The target is the NADH:ubiquinone oxidoreductase 30kDa subunit domain-containing protein of Halarcobacter anaerophilus.

Target sequence: MEKIEVNIDEVKNKIKEFYKPDLWHFVCLNANDIEGTCKLQWIFSKYEEKENFTVFECDVAFNATVPTITDIIPSAIMSEMEIVDLFGLKIQTIKKGLYLDETSQQTPLKEKNGN

Starting binder sequence: SEKEGEKLIKEVYEEALEMLKEEGRDDAANLLFVKKSYIKALQLFKKGVSLKQSINYFNKRIKFMLQQ

The predicted pose of the binder on its target:
């Protein structure tokens, strides 16, 4: 597994230069709340060697706006929608409400220590 | 109870793994995706999201993966 640390403002360009749809499978965009900071992981697997993962990592504040990569990788829309729903991140052009209904706790995986 | 709900989420996860194996889709990328989906479903449930919604989250993730 190769981990590439990136800044949020460069991650889209880095993925654009890296991504070749015939070589890399986009597995998902993963997010974790680590002590009030959101760790984002864009995970790719190589088709010829599925255990060969490349992960772009970025730490962001939960009030940051994250670039969408759906113009490069359309299938990322589902991961991006999930992260908006579960963590309350702002991703350009992504609407809230796809994974949780109105009666659910809002942003349930975001820590509540910040009010 | 919380332990009963966690057990049910785990059973749904194990059924998904078995289904992937039967369909020949249990490669490393799919197994990683399913595992991360399972961990998130558990986290939702432990944070007070209903069992039904936690399982629905997991099932939606797996359905999406299978359609790619």

Structures and outcomes alike are computed rather than measured, with the effect of each edit inferred from a prediction of the complex.

The first candidate carries Asp27Glu, which appears to impair predicted binding. In the starting design, the template for now, Asp27 sits in a binder loop, lying against the target's Lys50 and forming a salt bridge with it. Glutamate keeps the charge but holds it one methylene farther out, and the complex can no longer be modelled reliably. The shorter reach may suit this pairing, though the new contacts are unknown.

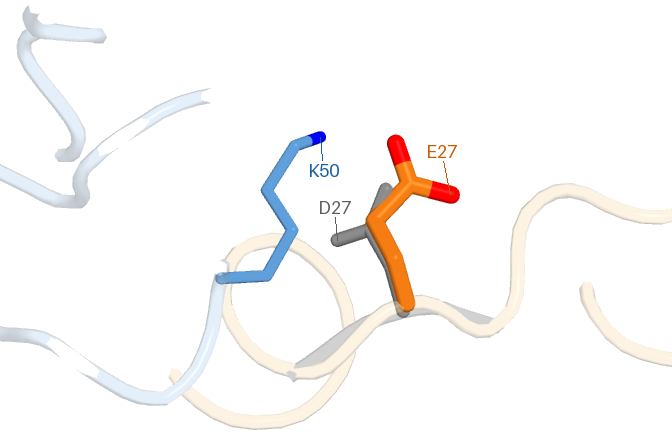
Asp27Glu beside the target's Lys50, with the variant laid onto the template's pose, the old side chain in gray, the new one in orange and the target in blue. Here and below, any dashes link polar atoms that lie close in one sampled model; a bond that most other predictions lack is treated as absent in the text.

With Leu44Gln, predicted affinity probably sinks far below the template's. Leu44, in the binder's second helix, rests against the target's Leu86 and Pro108. Glutamine brings a polar amide to these nonpolar partners, and no dependable arrangement of the complex emerges. A likely cost is that the amide would give up water without finding hydrogen bonds to replace it.

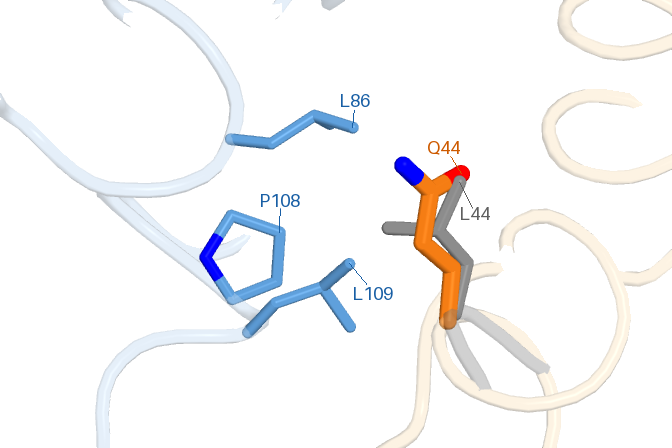
Leu44Gln, laid onto the template's pose, with the target's Leu86, Pro108 and Leu109.

With Tyr57Phe in place, the binder plausibly binds better in the prediction. Tyr57, in the binder's third helix, lies against the target's Glu82 and Leu86 and donates a hydrogen bond to Glu82. Phenylalanine gives up that bond while keeping both packing partners. The ring therefore seems to be the useful part, and the hydroxyl may not repay the cost of removing it from water. This candidate becomes the template.

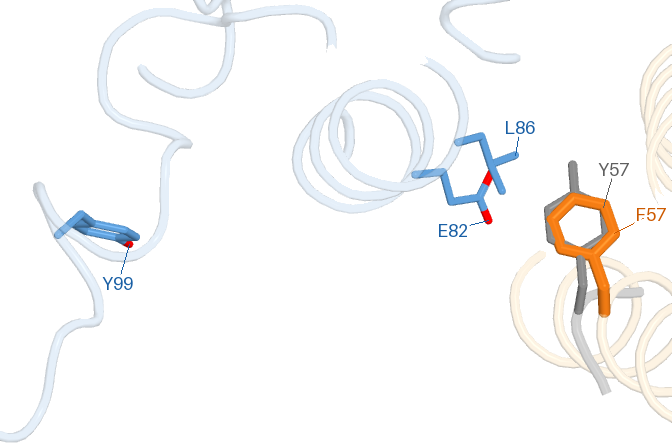
Tyr57Phe with the target's Glu82, Leu86 and Tyr99.

Introduce Phe64Leu and the result is a decline in predicted binding. Farther along the third helix, the binder's Phe64 presses against Met78, on a target helix, whereas leucine only grazes it. Methionine packs well against aromatic rings, and a smaller aliphatic side chain apparently cannot supply the same surface. Phenylalanine stays.

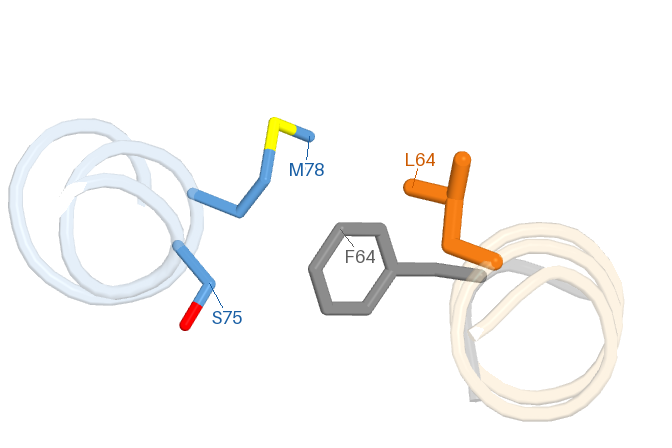
Phe64Leu with the target's Ser75 and Met78.

The Gln68Pro candidate's computed affinity is seemingly lower than the template's. Gln68, the binder's C-terminal residue, lies just past the third helix and brushes the target's Ser75; proline makes no lasting contact. So faint a touch hardly explains the decline. Proline also restricts the backbone and lacks an amide hydrogen, which could disturb the end of the helix.

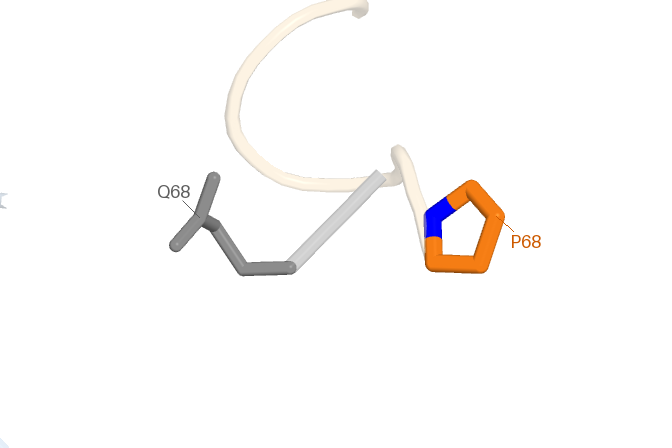
Gln68Pro, with the template laid onto the new pose and no target residue near enough to be drawn.

Leu44Val appears to improve predicted binding. In the current template, the binder's Leu44 has only a glancing contact with the target's Leu86, while valine settles against the target's Leu109. Unlike the glutamine tried here earlier, valine keeps the position nonpolar, and its compact shape may fit more easily among these leucines. The edit joins Tyr57Phe in the template.

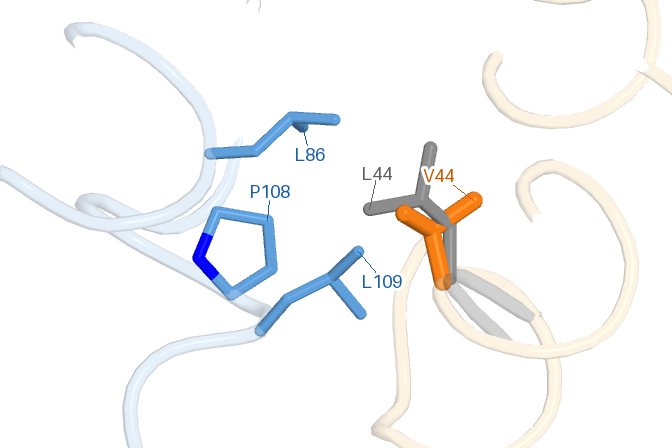
Leu44Val, with the template laid onto the new pose, beside the target's Leu86, Pro108 and Leu109.

For Phe33Met, modelled affinity probably falls far below that of the template. Phe33 projects from the binder's second helix onto Val27 and Cys28, in a strand of the target. Methionine reaches the same residues but makes only light contact with them. Although both side chains are hydrophobic, a broad, rigid ring seems to cover this patch much better than a narrow, flexible chain. The edit is dropped.

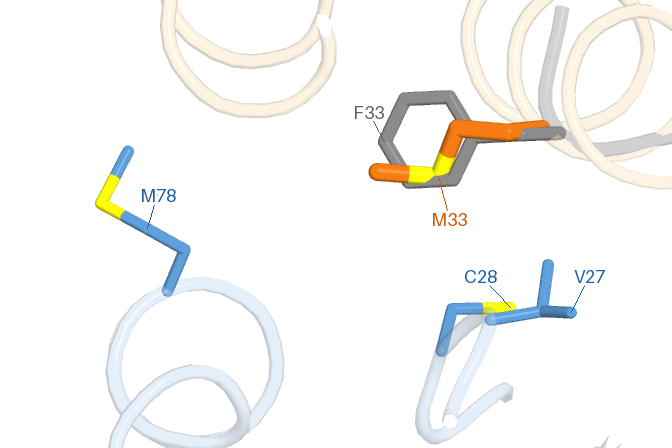
Phe33Met with the target's Val27, Cys28 and Met78.

Given Ile39Thr, the binder is expected to bind about as well as before. Position 39 belongs to the binder's second helix, but neither isoleucine nor threonine keeps any regular contact with the target. That probably explains why a smaller, more polar residue is tolerated. With no gain to carry forward, the template keeps isoleucine.

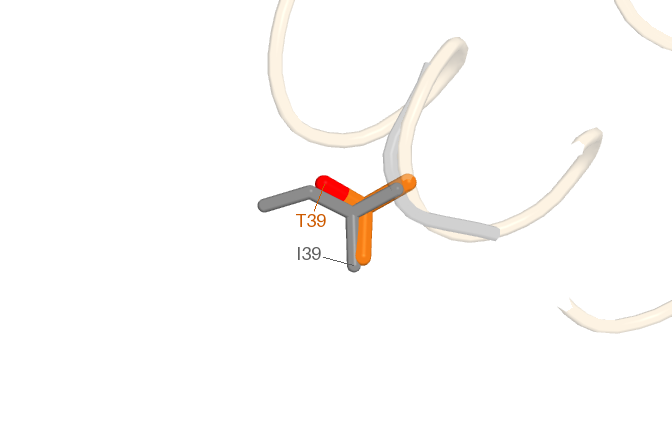
Ile39Thr, with no target residue close enough to be drawn.

Make the edit Leu32Val and predicted binding declines. In the template, Leu32 of the binder's second helix touches both Ile43 and Phe53 on the target's strands. Valine holds on to Phe53 but loses Ile43, suggesting that leucine's extra length is needed to span them. The same substitution helps at position 44, so its value evidently depends on the space to be filled.

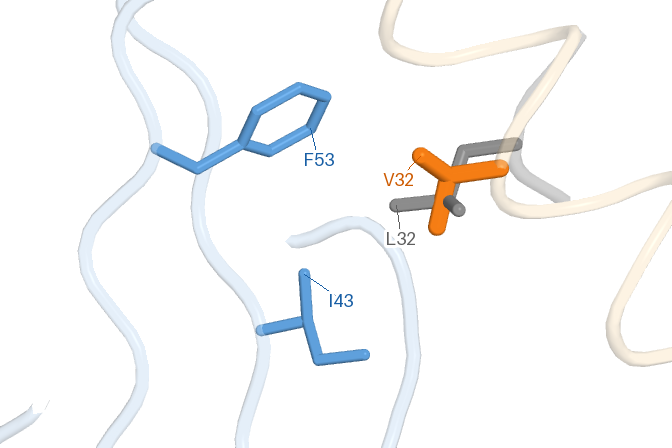
Leu32Val with the target's Ile43 and Phe53.

Compared with the template, the Phe57Lys candidate seems to have lower predicted affinity. The binder's Phe57 lies against the target's Glu82 and Leu86, while lysine forms no persistent contact at all. A positive charge near Glu82 might look attractive, but no steady salt bridge appears, and the packing supplied by the ring is gone. Phenylalanine is retained.

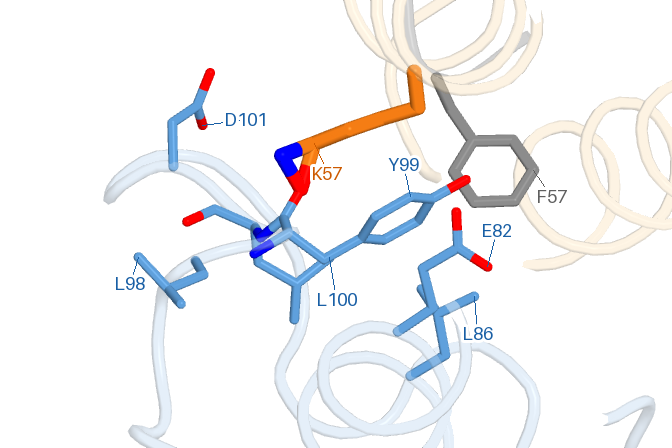
Phe57Lys with the target's Glu82, Leu86 and the stretch from Leu98 to Asp101.

Lys40Ile appears to weaken binding in the prediction. From the binder's second helix, Lys40 hydrogen-bonds to the target's Asn32 and to the backbone of Ala31, and it also lies against the target's Leu86 and Leu109. Isoleucine has no donor on its side chain and merely skims Asn30 and Leu86. Nearby, the binder's loop residue Val49 loses its contact with the target's Pro108. Lysine seems to suit this site because it combines a nonpolar stem with a tip that can bond to a polar strand.

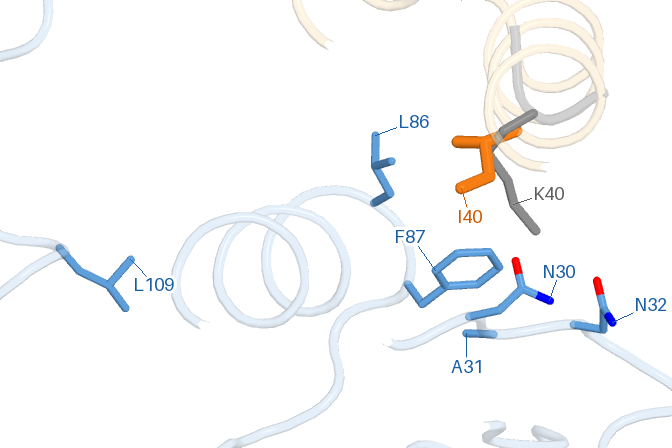
Lys40Ile with the target's Asn30, Ala31, Asn32, Leu86, Phe87 and Leu109.

With Gln43Glu, computed affinity probably drops below the template's. The binder's Gln43, about a helical turn beyond Lys40, rests on the target's Leu109. Glutamate leaves that partner and makes only faint contact with the target's Asn32 and Phe87. The two side chains are nearly the same size, so the charge is the likely difficulty: a carboxylate is harder to place against a nonpolar surface than a neutral amide.

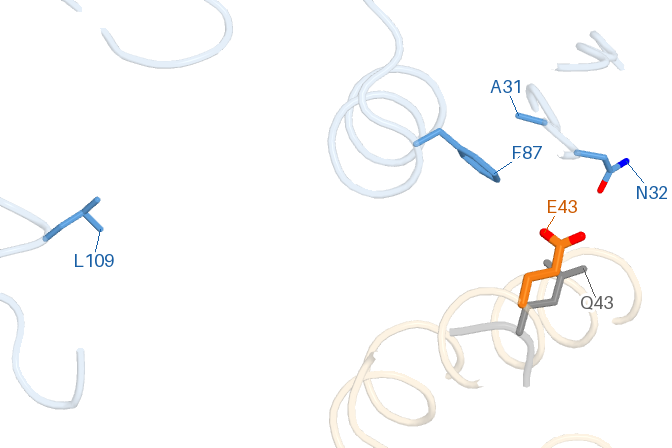
Gln43Glu with the target's Ala31, Asn32, Phe87 and Leu109.

With Gln43Tyr at the same position, the modelled binder plausibly binds far worse. Tyrosine does find partners, packing against the target's Asp33 and Phe87, but the contact with Leu109 disappears, as does the one between the binder's Val49 and the target's Pro108. The bulky ring may unsettle the fit against this C-terminal stretch of the target. Both replacements for Gln43 give up Leu109, and glutamine stays in the template.

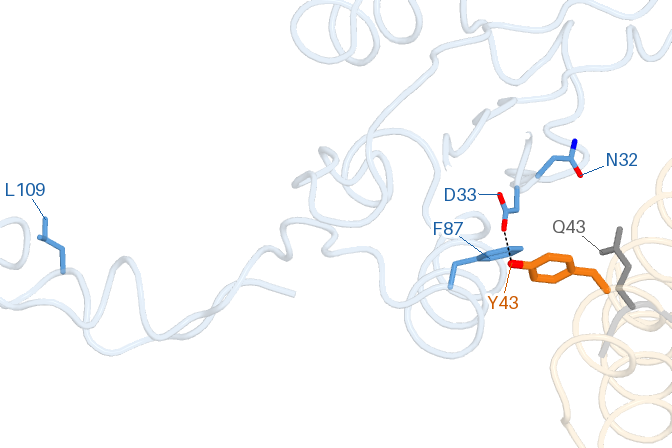
Gln43Tyr with the target's Asn32, Asp33, Phe87 and Leu109.

Introducing Lys60Val brings a steep decline in predicted binding. Lys60, in the binder's third helix, has only marginal contact with the target's Tyr99, yet with valine the binder's placement becomes uncertain. The contacts do not account for so large an effect. Valine is less favorable in helices, and the edit removes a positive charge facing a target with many acidic residues; either could contribute.

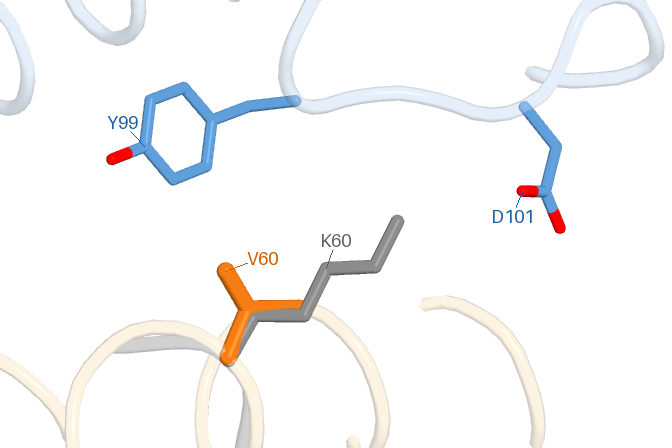
Lys60Val, laid onto the template's pose, with the target's Tyr99 and Asp101.

The Phe57Asp candidate's predicted affinity is seemingly far lower than the template's. Aspartate keeps none of the ring's contacts with the target's Glu82 and Leu86, the binder shifts on the target, and its Val49 parts from the target's Pro108. Like lysine, aspartate forfeits the aromatic packing. It also brings a negative charge toward Glu82, and that repulsion may explain why its loss is the larger one.

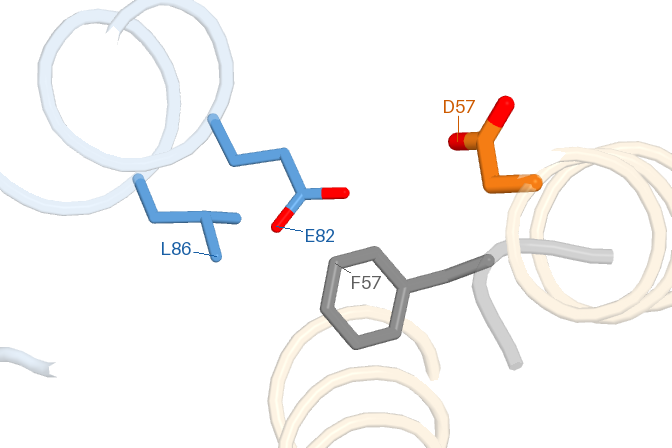
Phe57Asp with the target's Glu82 and Leu86.

Lys36Gln appears to leave predicted binding about where it is. Lys36, in the binder's second helix, lies against Asn30 on a target strand, and glutamine replaces that packing with a hydrogen bond to the same residue. The positive charge thus seems dispensable, while the new bond brings no clear benefit, perhaps because it only replaces bonds to water. The template is unchanged.

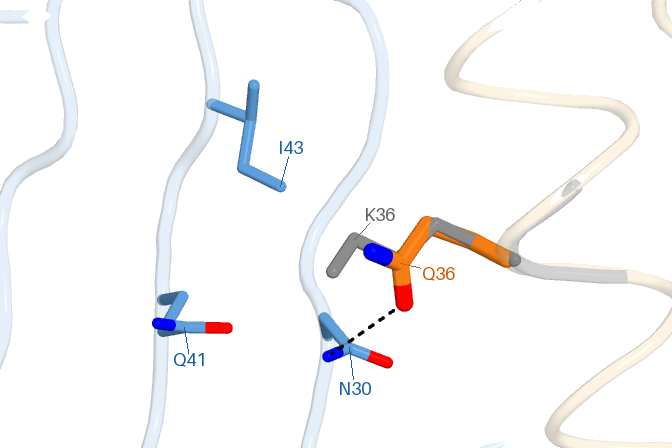
Lys36Gln with the target's Asn30, Gln41 and Ile43.

With Lys36Ile, expected affinity probably rises far above the template's. Where the binder's lysine leans on the target's Asn30, isoleucine lightly touches Cys28, Asn30 and Ile43. Such light contacts do not by themselves explain the size of the gain. Since neutral glutamine makes little difference, removing the charge is unlikely to be enough, and a compact hydrophobic group may simply sit better over this partly nonpolar sheet. The edit is carried into the template.

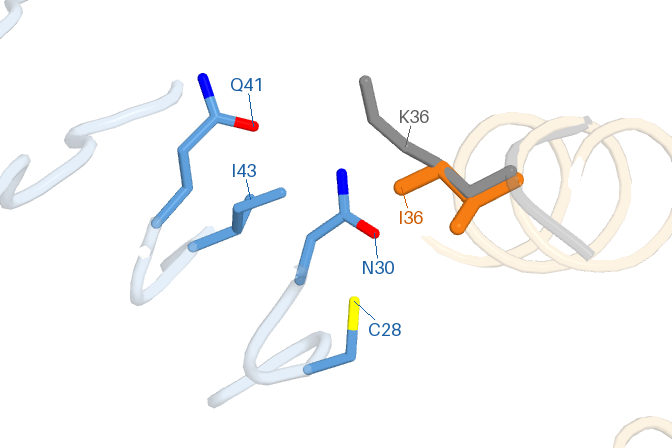
Lys36Ile with the target's Cys28, Asn30, Gln41 and Ile43.

Once Ala28Leu is in place, the binder is predicted to bind far worse. Ala28, near the start of the binder's second helix, nestles against the target's Phe53 and its loop residues Lys50 and Glu51. Leucine keeps Glu51 and Phe53 but loses Lys50. The small methyl group probably allows a close approach to the loop that a larger side chain obstructs. Alanine is kept.

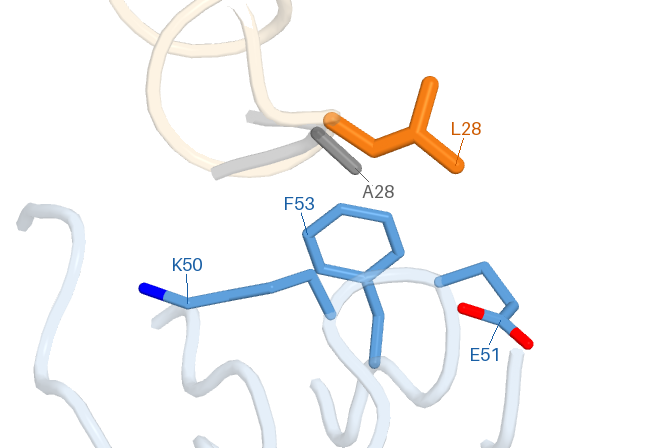
Ala28Leu with the target's Lys50, Glu51 and Phe53.

The best design overall combines Tyr57Phe, Leu44Val and Lys36Ile. It is predicted to bind far better than the starting design, and its interface is modelled with confidence.

Final binder sequence: SEKEGEKLIKEVYEEALEMLKEEGRDDAANLLFVKISYIKALQVFKKGVSLKQSINFFNKRIKFMLQQ

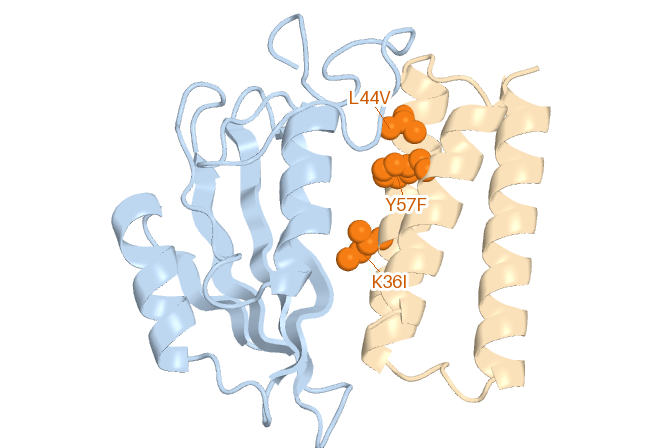
The whole final complex, with the target in pale blue, the binder in pale orange and the side chains that differ from the start as orange spheres.

Against the target's sheet and adjoining loop, the predictions favor side chains closely matched in size. The binder's Asp27 pairs with Lys50, Ala28 fits against Lys50, Glu51 and Phe53, and Leu32 rests on Phe53. Phe33 covers Val27 and Cys28, and in the final model also reaches Met78. Position 36 does best with hydrophobic isoleucine, although it is not among the firm contacts of that model, whereas position 40 favors lysine, which hydrogen-bonds to Asn32 and the backbone of Ala31.

Against the target's helical surface, the predictions favor phenylalanine at binder position 57, over Glu82 and Leu86, and at 64, over Ser75 and Met78. Position 44 prefers a compact nonpolar valine, which in the final model lies against Leu86. The binder's Arg61 packs against Met78 and forms a salt bridge with Glu82, though no candidate tests it. Gln43, Lys60 and Gln68 are better kept than exchanged for the alternatives tried, and position 39 tolerates threonine.

The predictions disfavor longer or bulkier side chains at 27 and 28, a shorter one at 32, and the loss of a ring at 33, 57 or 64. They also argue against acids at 43 and 57, tyrosine at 43, a polar amide at 44, and a purely hydrophobic residue at 40.